The site on this target, a Glu/Leu/Phe/Val dehydrogenase dimerization domain-containing protein from Actinomycetes, poses a mixed chemical problem. An exposed strand offers backbone hydrogen bonds amid acidic and basic side chains, while a neighboring loop and helix present a hydrophobic surface. A 64-residue minibinder has to suit both.

Target sequence: MGMTQAFEHEDVVVRRGRRSGLPVIIAVHSRALGPAVGGCRLRRYDTWQHGVTDALRLSRAMTYKAAAAGLKFGGGKSVIALDQGTELTPQLREAALEDLGELIASFQGSYRTGPDIGTGPEDMVVLHRFSPHAYCAPEEHGGTGNSGGPTATGVLASIFLEGPPTESVDPFALWG

Starting binder: SREELRRLRAIVAELKRLLQKEGSPADVRPGEEPRTYLIYLGGYVTFVNLETDTLRIIPESALQ

Predicted complex (target, then binder):
């Protein structure tokens, strides 16, 4: 990586979650082609600023992935940033996801998410309590988990295609 | 307050780094609610809420 990318994002929110005390971040790089789409990453960072940098980089990458595949959505990303010393109990995990779910709801559908590193379909259930904008929740919780069982990225790609996803671009190969 | 001023200075410094606008001036204005501020910097506006520990960054052009 030879250069630092210019900040060009359309909407970036950083909040200390009131339930978890953890930083929750949503970065929307672009909505020019449709709603911003990108996974929810739960990961440890040395500083919360590294979590913001991750969200910026990955939301931008998602814009390019969608454009290269001809998909009608923009790039987004959410991050829950753990520090290196905090134990991730089930209670803390749920609180952090509730904090993020509240923030996702505030985007009113202009950002949509799914699983990524550190999160899976069961975590989408928690997000779904706050809005319908979390894909790949299990079917018994009102999610899209029954439409073929694909990853969140695959489900989101299917929503924006007239037919099967093209074989020329594998969105999962480009996730980091 | 002195605590709020310290926090705002730290936020401005962080925004300059994040937006890659280290040499640009920041214009800090009070918001409509207590403990809220708007920071104009490098073509962006950041809404700061010190009560909820929230920063929201959007392009200044989006305010129209």
């Amino acid at each position: 990586m030879g250069m630092t990318q210019a900040f060009e994002h359309e909407d970036v929110v950083v909040r200390r979650g009131r339930r978890s005390g953890l930083p929750v971040i949503i970065a929307v790089h672009s909505r020019a082609l449709g709603p911003a789409v990108g996974g929810c990453r739960l990961r440890r960072y040395d500083t919360w600023q590294h979590g913001v940098t991750d969200a910026l980089r990955l939301s931008r990458a998602m814009t390019y992935k969608a454009a290269a595949a001809g998909l009608k959505f923009g790039g987004g990303k959410s991050v829950i940033a753990l520090d290196q010393g905090t134990e991730l109990t089930p209670q803390l995990r749920e609180a952090a996801l509730e904090d993020l779910g509240e923030l996702i709801a505030s985007f009113q559908g202009s950002y949509r998410t799914g699983p990524d590193i550190g999160t899976g379909p069961e975590d989408m259930v928690v997000l779904h309590r706050f809005s319908p904008h979390a894909y790949c929740a299990p079917e018994e919780h009102g999610g899209t988990g029954n439409s073929g069982g694909p990853t969140a990225t695959g489900v989101l790609a299917s929503i924006f295609l007239e037919g099967p996803p093209t074989e020329s671009v594998d969105p999962f190969a480009l996730w980091g | 307050s002195r605590e709020e001023l310290r926090r705002l200075r730290a936020i401005v410094a962080e925004l300059k780094r994040l937006l890659q606008k280290e040499g640009s001036p920041a214009d800090v204005r009070p918001g409509e609610e207590p403990r809220t501020y708007l920071i104009y910097l490098g073509g962006y506006v950041t809404f700061v809420n010190l009560e909820t520990d929230t920063l929201r960054i959007i392009p200044e052009s989006a305010l129209q």

Every structure and binding effect described here is inferred by computation, and none is measured.

The binder's fourth strand, from Asp53 to Pro59, runs along the target from Arg16 to Glu10. Its first helix faces the target's Phe7, Gln49, Val52 and Leu56. Each trial alters the running best, initially the starting binder, and is compared with it. Substituted residues are always the binder's, and the partners they touch are the target's.

## Trial 1: Leu55Val and Ile57Tyr

Leu55 and Ile57 form backbone hydrogen bonds with Val14 and Val12, respectively, and Ile57 also touches Phe7. The variant is predicted to bind much worse, and no reliable complex emerges. Tyrosine may be too bulky beside Phe7, though valine could also contribute.

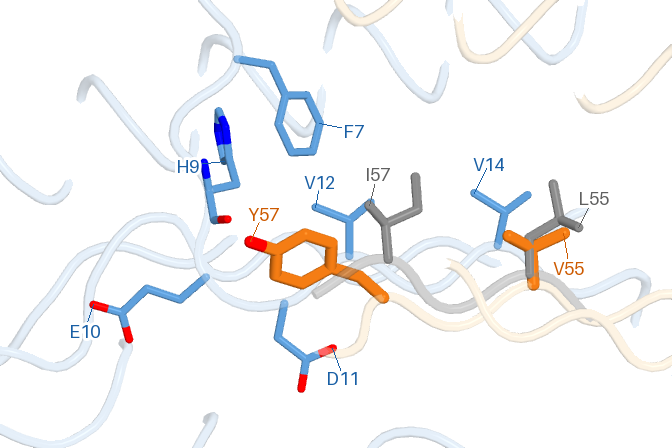
Leu55Val and Ile57Tyr, overlaid on the earlier pose near target Phe7, Val12 and Val14, with old side chains gray, new ones orange and target residues blue. These views use one predicted model apiece and draw its polar contacts as dashes; a bond that most other predictions lack is treated as absent in the text.

## Trial 2: Glu14Gln and Tyr44Trp

Glu14, in the first helix, rests against Gln49. Tyr44, in the third strand, touches Phe7 and hydrogen-bonds to its backbone. Predicted binding is worse. Gln14 hydrogen-bonds to Gln49, Trp44 reaches Glu8, and contacts appear with the target's Leu174 and Trp175. These gains may not repay the lost bond to Phe7.

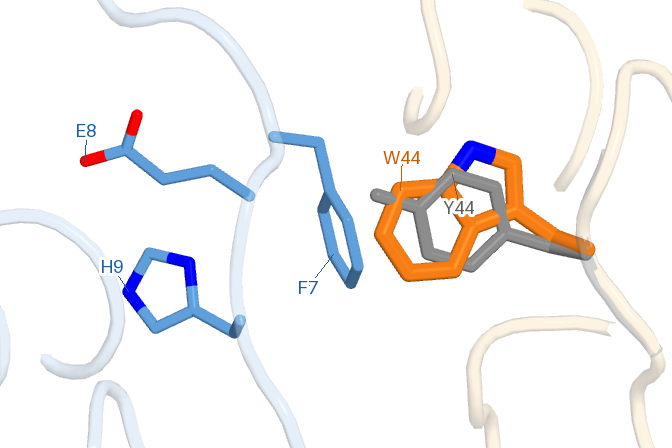
Tyr44Trp near target Phe7, Glu8 and His9, with the old binder overlaid on the new pose.

## Trial 3: Arg56Asn and Pro59Met

Arg56 forms a salt bridge with Asp11 and lies against Val13, while Pro59 touches Glu10. The pair is predicted to bind far worse, leaving the binder's placement uncertain. Asparagine lacks arginine's charge and reach, and replacing proline may loosen the strand's end.

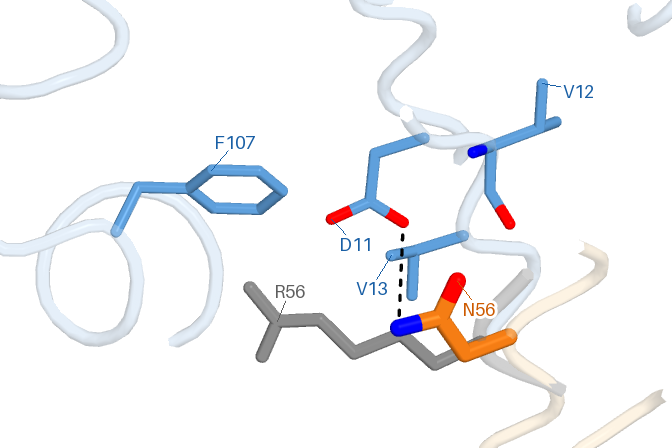
Arg56Asn near target Asp11, Val12 and Val13.

## Trial 4: Asp53Asn and Ile57Val

Asp53 meets Arg16 through both backbone pairing and a salt bridge, and Ile57 touches Phe7. Though conservative, these substitutions are predicted to bind much worse. Backbone pairing and the Phe7 contact survive, but Asn53 loses the salt bridge and binder Leu18 leaves Val52. Lost charge and looser packing are both plausible causes.

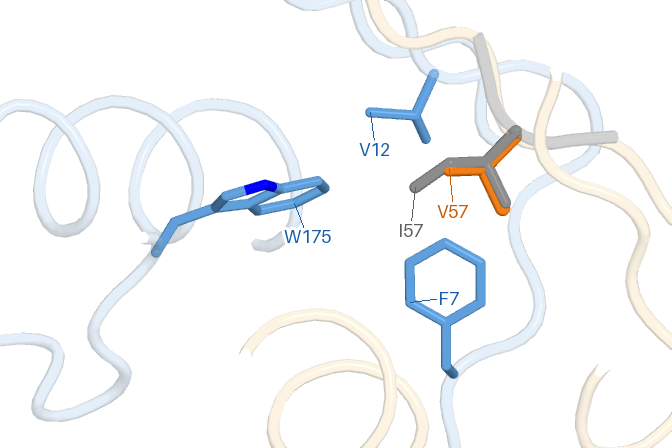
Ile57Val near target Phe7, Val12 and Trp175.

## Trial 5: Arg56Tyr and Ile57Tyr

These strand neighbors ordinarily engage Asp11 and Val13 (Arg56) and Phe7 and Val12 (Ile57). With tyrosine at both, the design is predicted to bind far worse and has no dependable pose. The rings probably crowd the interface while sacrificing the salt bridge.

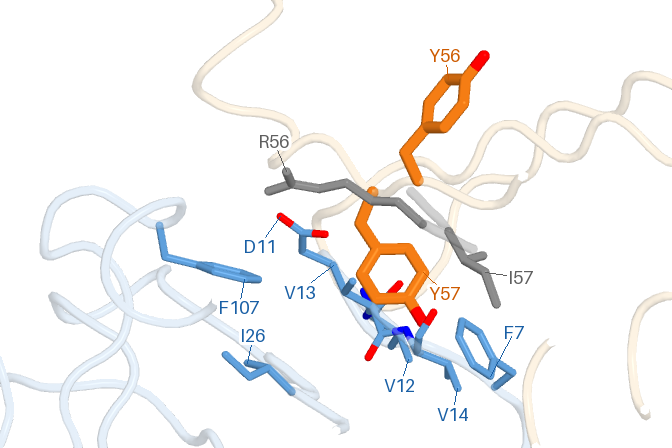
Arg56Tyr and Ile57Tyr, overlaid on the earlier pose near target Phe7, Asp11, Val12 and Val13.

## Trial 6: Asp53Thr and Arg56Gly

Asp53 and Arg56 are the charged partners of Arg16 and Asp11. Much worse binding is predicted, without a trustworthy arrangement of the chains. Neither replacement can form a salt bridge, and flexible glycine may also destabilize the strand.

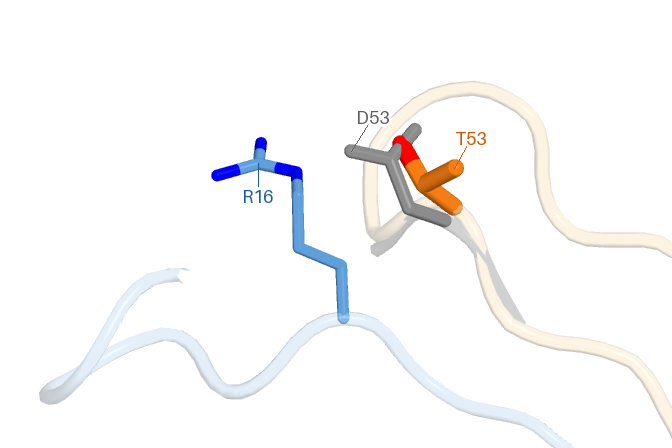
Asp53Thr, overlaid on the earlier pose beside target Arg16.

## Trial 7: Asp53Gln and Pro59His

Asp53 and Pro59 sit at opposite ends of the strand, against Arg16 and Glu10. This variant is predicted to bind far worse. His59 adds backbone pairing with Glu10 and binder Tyr44 bonds to the His9 backbone, but Gln53 has no salt bridge and binder Glu14 leaves Gln49. Extra hydrogen bonds apparently do not compensate.

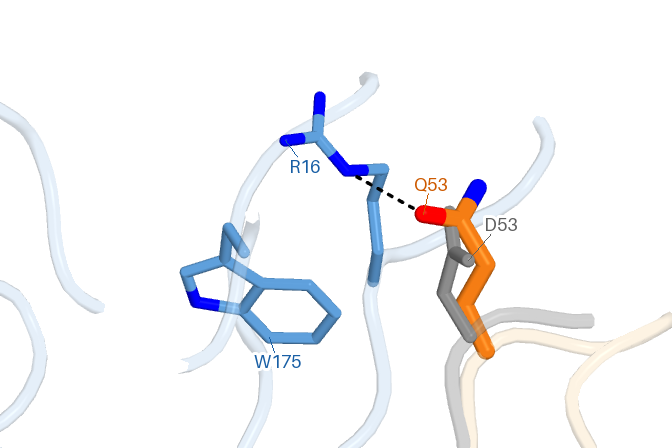
Asp53Gln near target Arg16 and Trp175.

## Trial 8: Ile39Val and Ala62Arg

Neither Ile39, in the second strand, nor Ala62, in the terminal loop, makes steady contact with the target. The design is predicted to bind better and becomes the running best, carrying both substitutions forward. Arg62 lies against Glu10 and forms a salt bridge with it, while Val39 stays out of contact. The new charge pair is the likelier cause, though it is not tested alone.

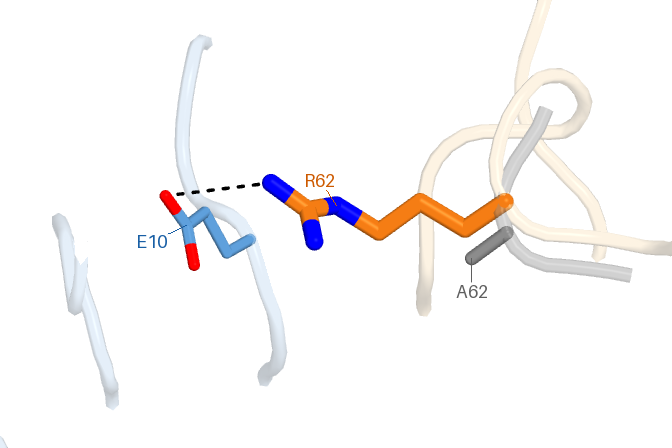
Ala62Arg beside target Glu10.

## Trial 9: Asp53His and Ile57Val

In the new running best, Asp53 pairs with Arg16 and also touches Trp175, while Ile57 still meets Phe7 and Val12. The prediction is for much worse binding. Backbone bonds persist, but His53 loses Trp175 and binder Arg62 no longer lies against Glu10. Removing the negative charge near Arg16 may matter, as may shortening Ile57.

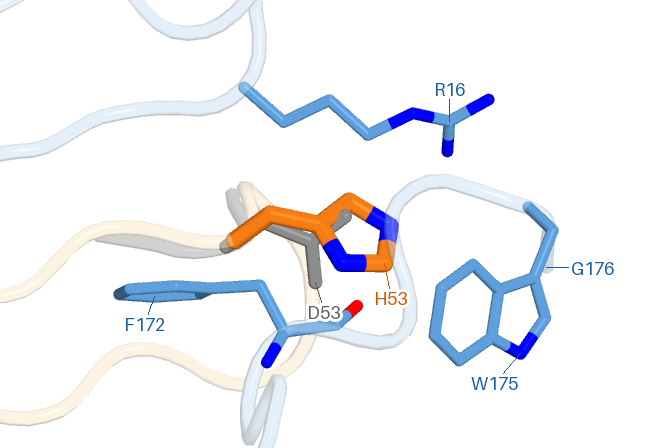
Asp53His near target Arg16, Phe172 and Trp175.

## Trial 10: Glu14Ile and Asp53Glu

Glu14 now hydrogen-bonds to Gln49, and Asp53 lies against Arg16 and Trp175. Together the substitutions are predicted to bind worse. Glu53 forms a salt bridge with Arg16, but Ile14 trades the hydrogen bond for contact with Trp48, and binder Leu18 loses Phe7. Keeping an acid at 53 seems insufficient, perhaps because its length also matters.

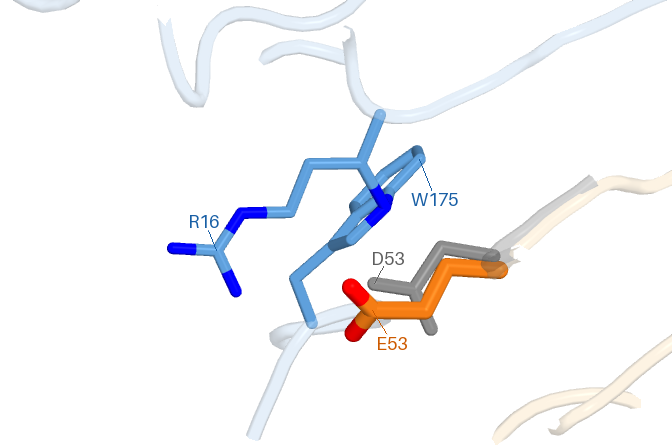
Asp53Glu near target Arg16 and Trp175.

## Trial 11: Glu14Asp and Pro59Ala

This trial shortens Glu14, the partner of Gln49, and removes the ring of Pro59, which touches Glu10. The result is predicted to bind far worse. Asp14 keeps the hydrogen bond and meets Trp48, but Ala59 only grazes Glu10. Binder Leu18, Asp53 and Ile58 lose Phe7, Trp175 and Asp11, respectively, suggesting a widely loosened fit.

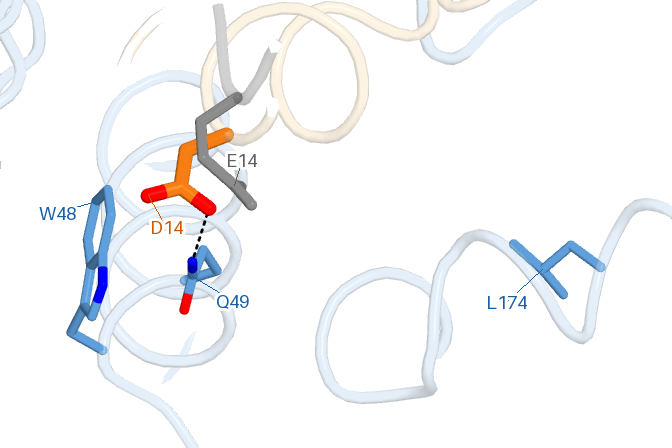
Glu14Asp near target Trp48, Gln49 and Leu174.

## Trial 12: Ala10Leu and Leu18Glu

In the first helix, Ala10 has no steady partner, whereas Leu18 touches Phe7 and Val52. Binding is predicted to be much worse. Leu10 reaches Gly176, and Glu18 retains Phe7 but loses Val52. A carboxylate is probably costly against this hydrophobic surface.

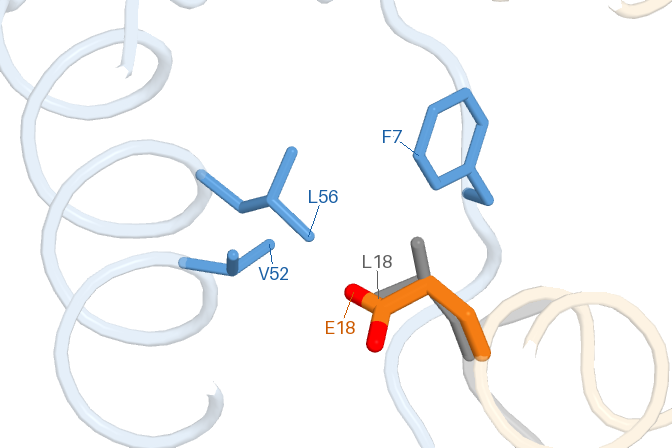
Leu18Glu near target Phe7, Val52 and Leu56.

## Trial 13: Arg7Phe and Ile57Ala

The binder's Arg7, in the first helix, only brushes Leu174, Trp175 and Gly176, while Ile57 sits against the target's Phe7. The variant is predicted to bind far worse and cannot be placed reliably. Alanine likely leaves a hydrophobic gap, although the new phenylalanine's share is unknown.

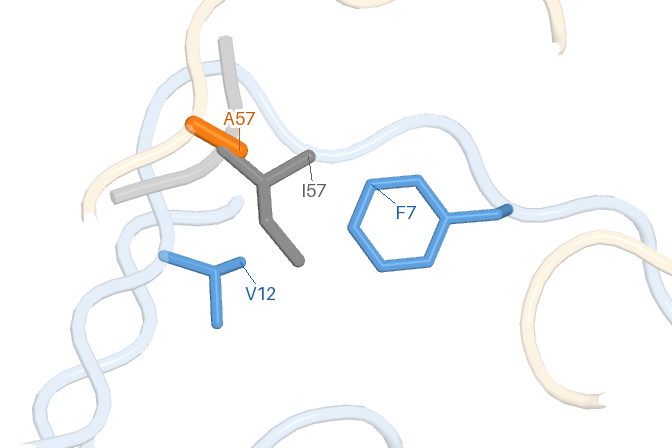
Ile57Ala, overlaid on the earlier pose near target Phe7 and Val12.

## Trial 14: Glu14Ile and Leu19Met

Glu14 hydrogen-bonds to Gln49, and Leu19, further along the helix, touches Phe7. The design is predicted to bind about as well, so neither substitution is kept. Ile14 contacts Trp48 and Gln49, and Met19 retains Phe7. Elsewhere in the binder, Ile57 gains side-chain contact with Val12, Leu18 loses Phe7, and Arg62 shifts toward the like-charged Arg31. Gains and losses may cancel.

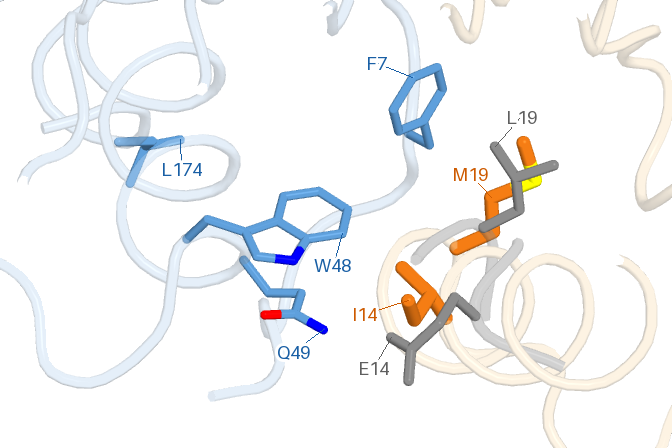
Glu14Ile and Leu19Met near target Phe7, Trp48 and Gln49.

## Trial 15: Asp53Glu and Leu55Tyr

Asp53 and Leu55 pair with the backbones of Arg16 and Val14, and both touch Trp175. This combination is predicted to bind worse. Glu53 forms a salt bridge with Arg16 and Tyr55 reaches Val14 and Trp48, but both leave Trp175. Binder Glu14 loses its bond to Gln49 and Leu18 loses Phe7, so the larger side chains may displace the helix.

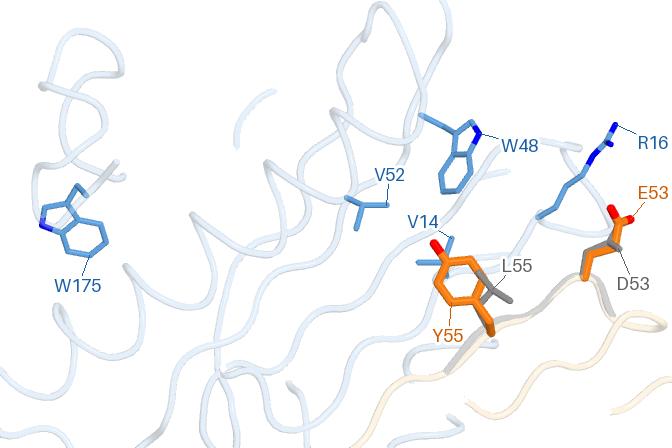
Asp53Glu and Leu55Tyr near target Val14, Arg16, Trp48 and Trp175.

## Trial 16: Leu18Ile and Leu19Met

Both helix leucines touch Phe7, and Leu18 also meets Val52. The variant is predicted to bind better, and both substitutions enter the running best. Ile18 sits against Trp48 and Val52, Met19 covers Phe7, and binder Ile57 adds side-chain contact with Val12. Improved hydrophobic fit apparently outweighs Arg62 losing its Glu10 salt bridge and approaching the target's Arg31. Met19 brought no net gain in trial 14, which points toward Ile18 without isolating it.

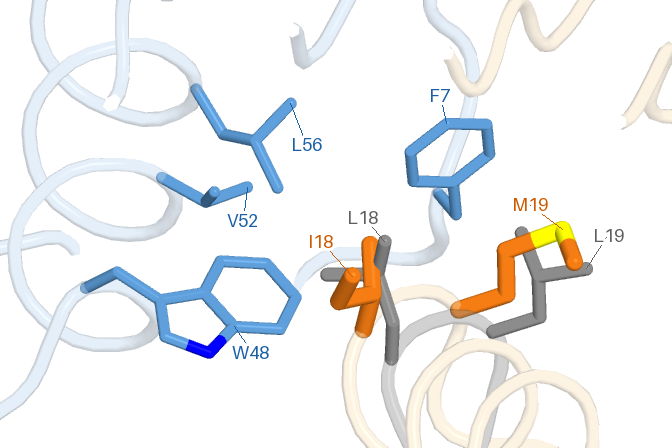
Leu18Ile and Leu19Met near target Phe7, Trp48, Val52 and Leu56.

## Trial 17: Tyr44Trp and Leu55Met

Tyr44 touches Phe7 and bonds to its backbone, while Leu55 pairs with Val14. Worse binding is predicted. Trp44 adds contact with Glu8 and bonds to the His9 backbone instead, and Met55 reaches Val14 and Trp48. The contacts do not clearly explain the decline, though the bond to Phe7 disappears as in trial 2.

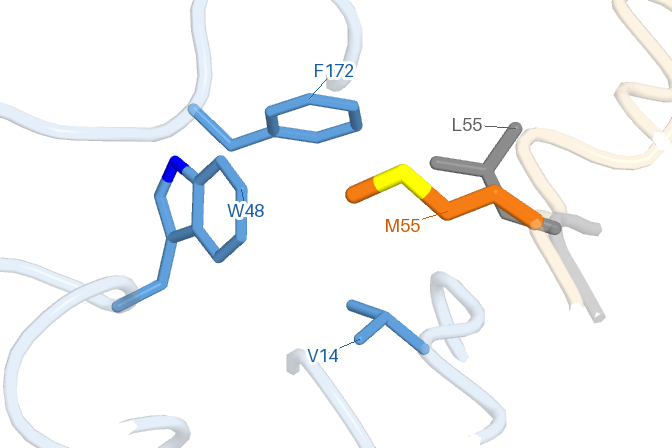
Leu55Met near target Val14, Trp48 and Phe172.

## Trial 18: Thr54Ile and Arg62Ala

Thr54 touches and hydrogen-bonds to Arg15. Arg62 now bonds to the Glu10 backbone, close to Arg31. The pair is predicted to bind much worse. Ile54 still touches Arg15 but has no hydroxyl to bond with, and Ala62 has no steady partner. The lost hydrogen bonds probably outweigh any relief of charge repulsion.

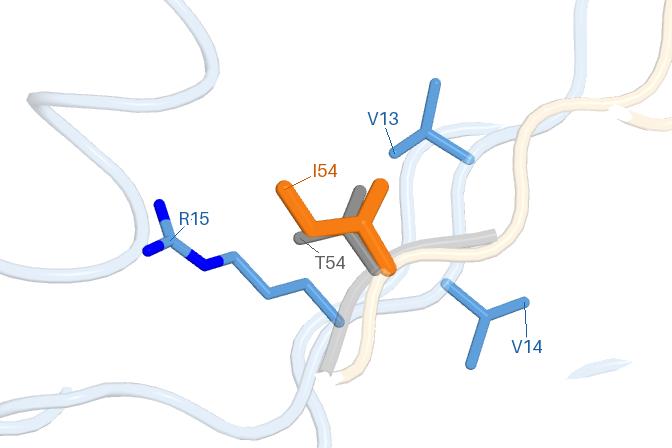
Thr54Ile near target Val13, Val14 and Arg15.

## What the target wants

The best design overall comes from trial 16 and carries Leu18Ile, Leu19Met, Ile39Val and Ala62Arg. Its modelled interface is confident, and it is predicted to bind far better than the starting binder.

Final binder: SREELRRLRAIVAELKRIMQKEGSPADVRPGEEPRTYLVYLGGYVTFVNLETDTLRIIPESRLQ

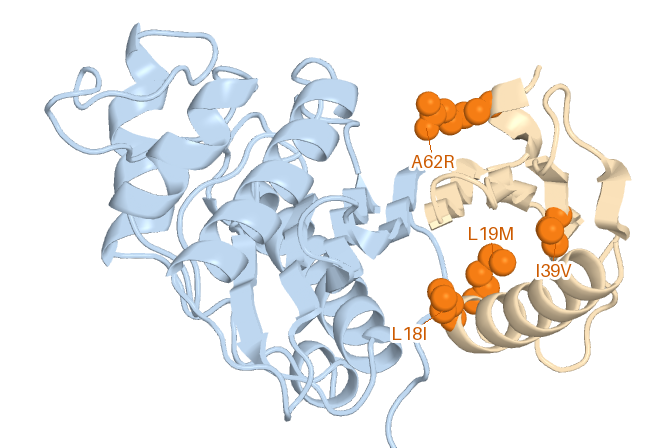
The final complex, with the target pale blue, the binder pale orange and side chains that differ from the start as orange spheres.

The predictions favor a binder strand paired with the target's Val12, Val14 and Arg16, with side chains matched to the surrounding charges: Asp53 for Arg16, Thr54 for Arg15 and Arg56 for Asp11. Ile57 supplies a medium-sized hydrophobic group against Phe7 and Val12, with Leu55 and Pro59 retained along the strand and Arg62 reaching Glu10.

On the helix, they favor nonpolar side chains, Ile18 against Trp48 and Val52 and Met19 against Phe7. Position 14 appears more tolerant, with glutamate bonding to Gln49. Tyr44 and the unvaried Gln20 hold the target's loop through the backbones of Phe7 and Gln5.

Because substitutions come in pairs, these preferences remain inferences. The predictions argue against replacing Asp53 or Arg56, resizing Ile57, removing Pro59, placing an acid at 18 or putting tryptophan at 44. Added contacts are a poor guide when they come at the expense of the existing fit.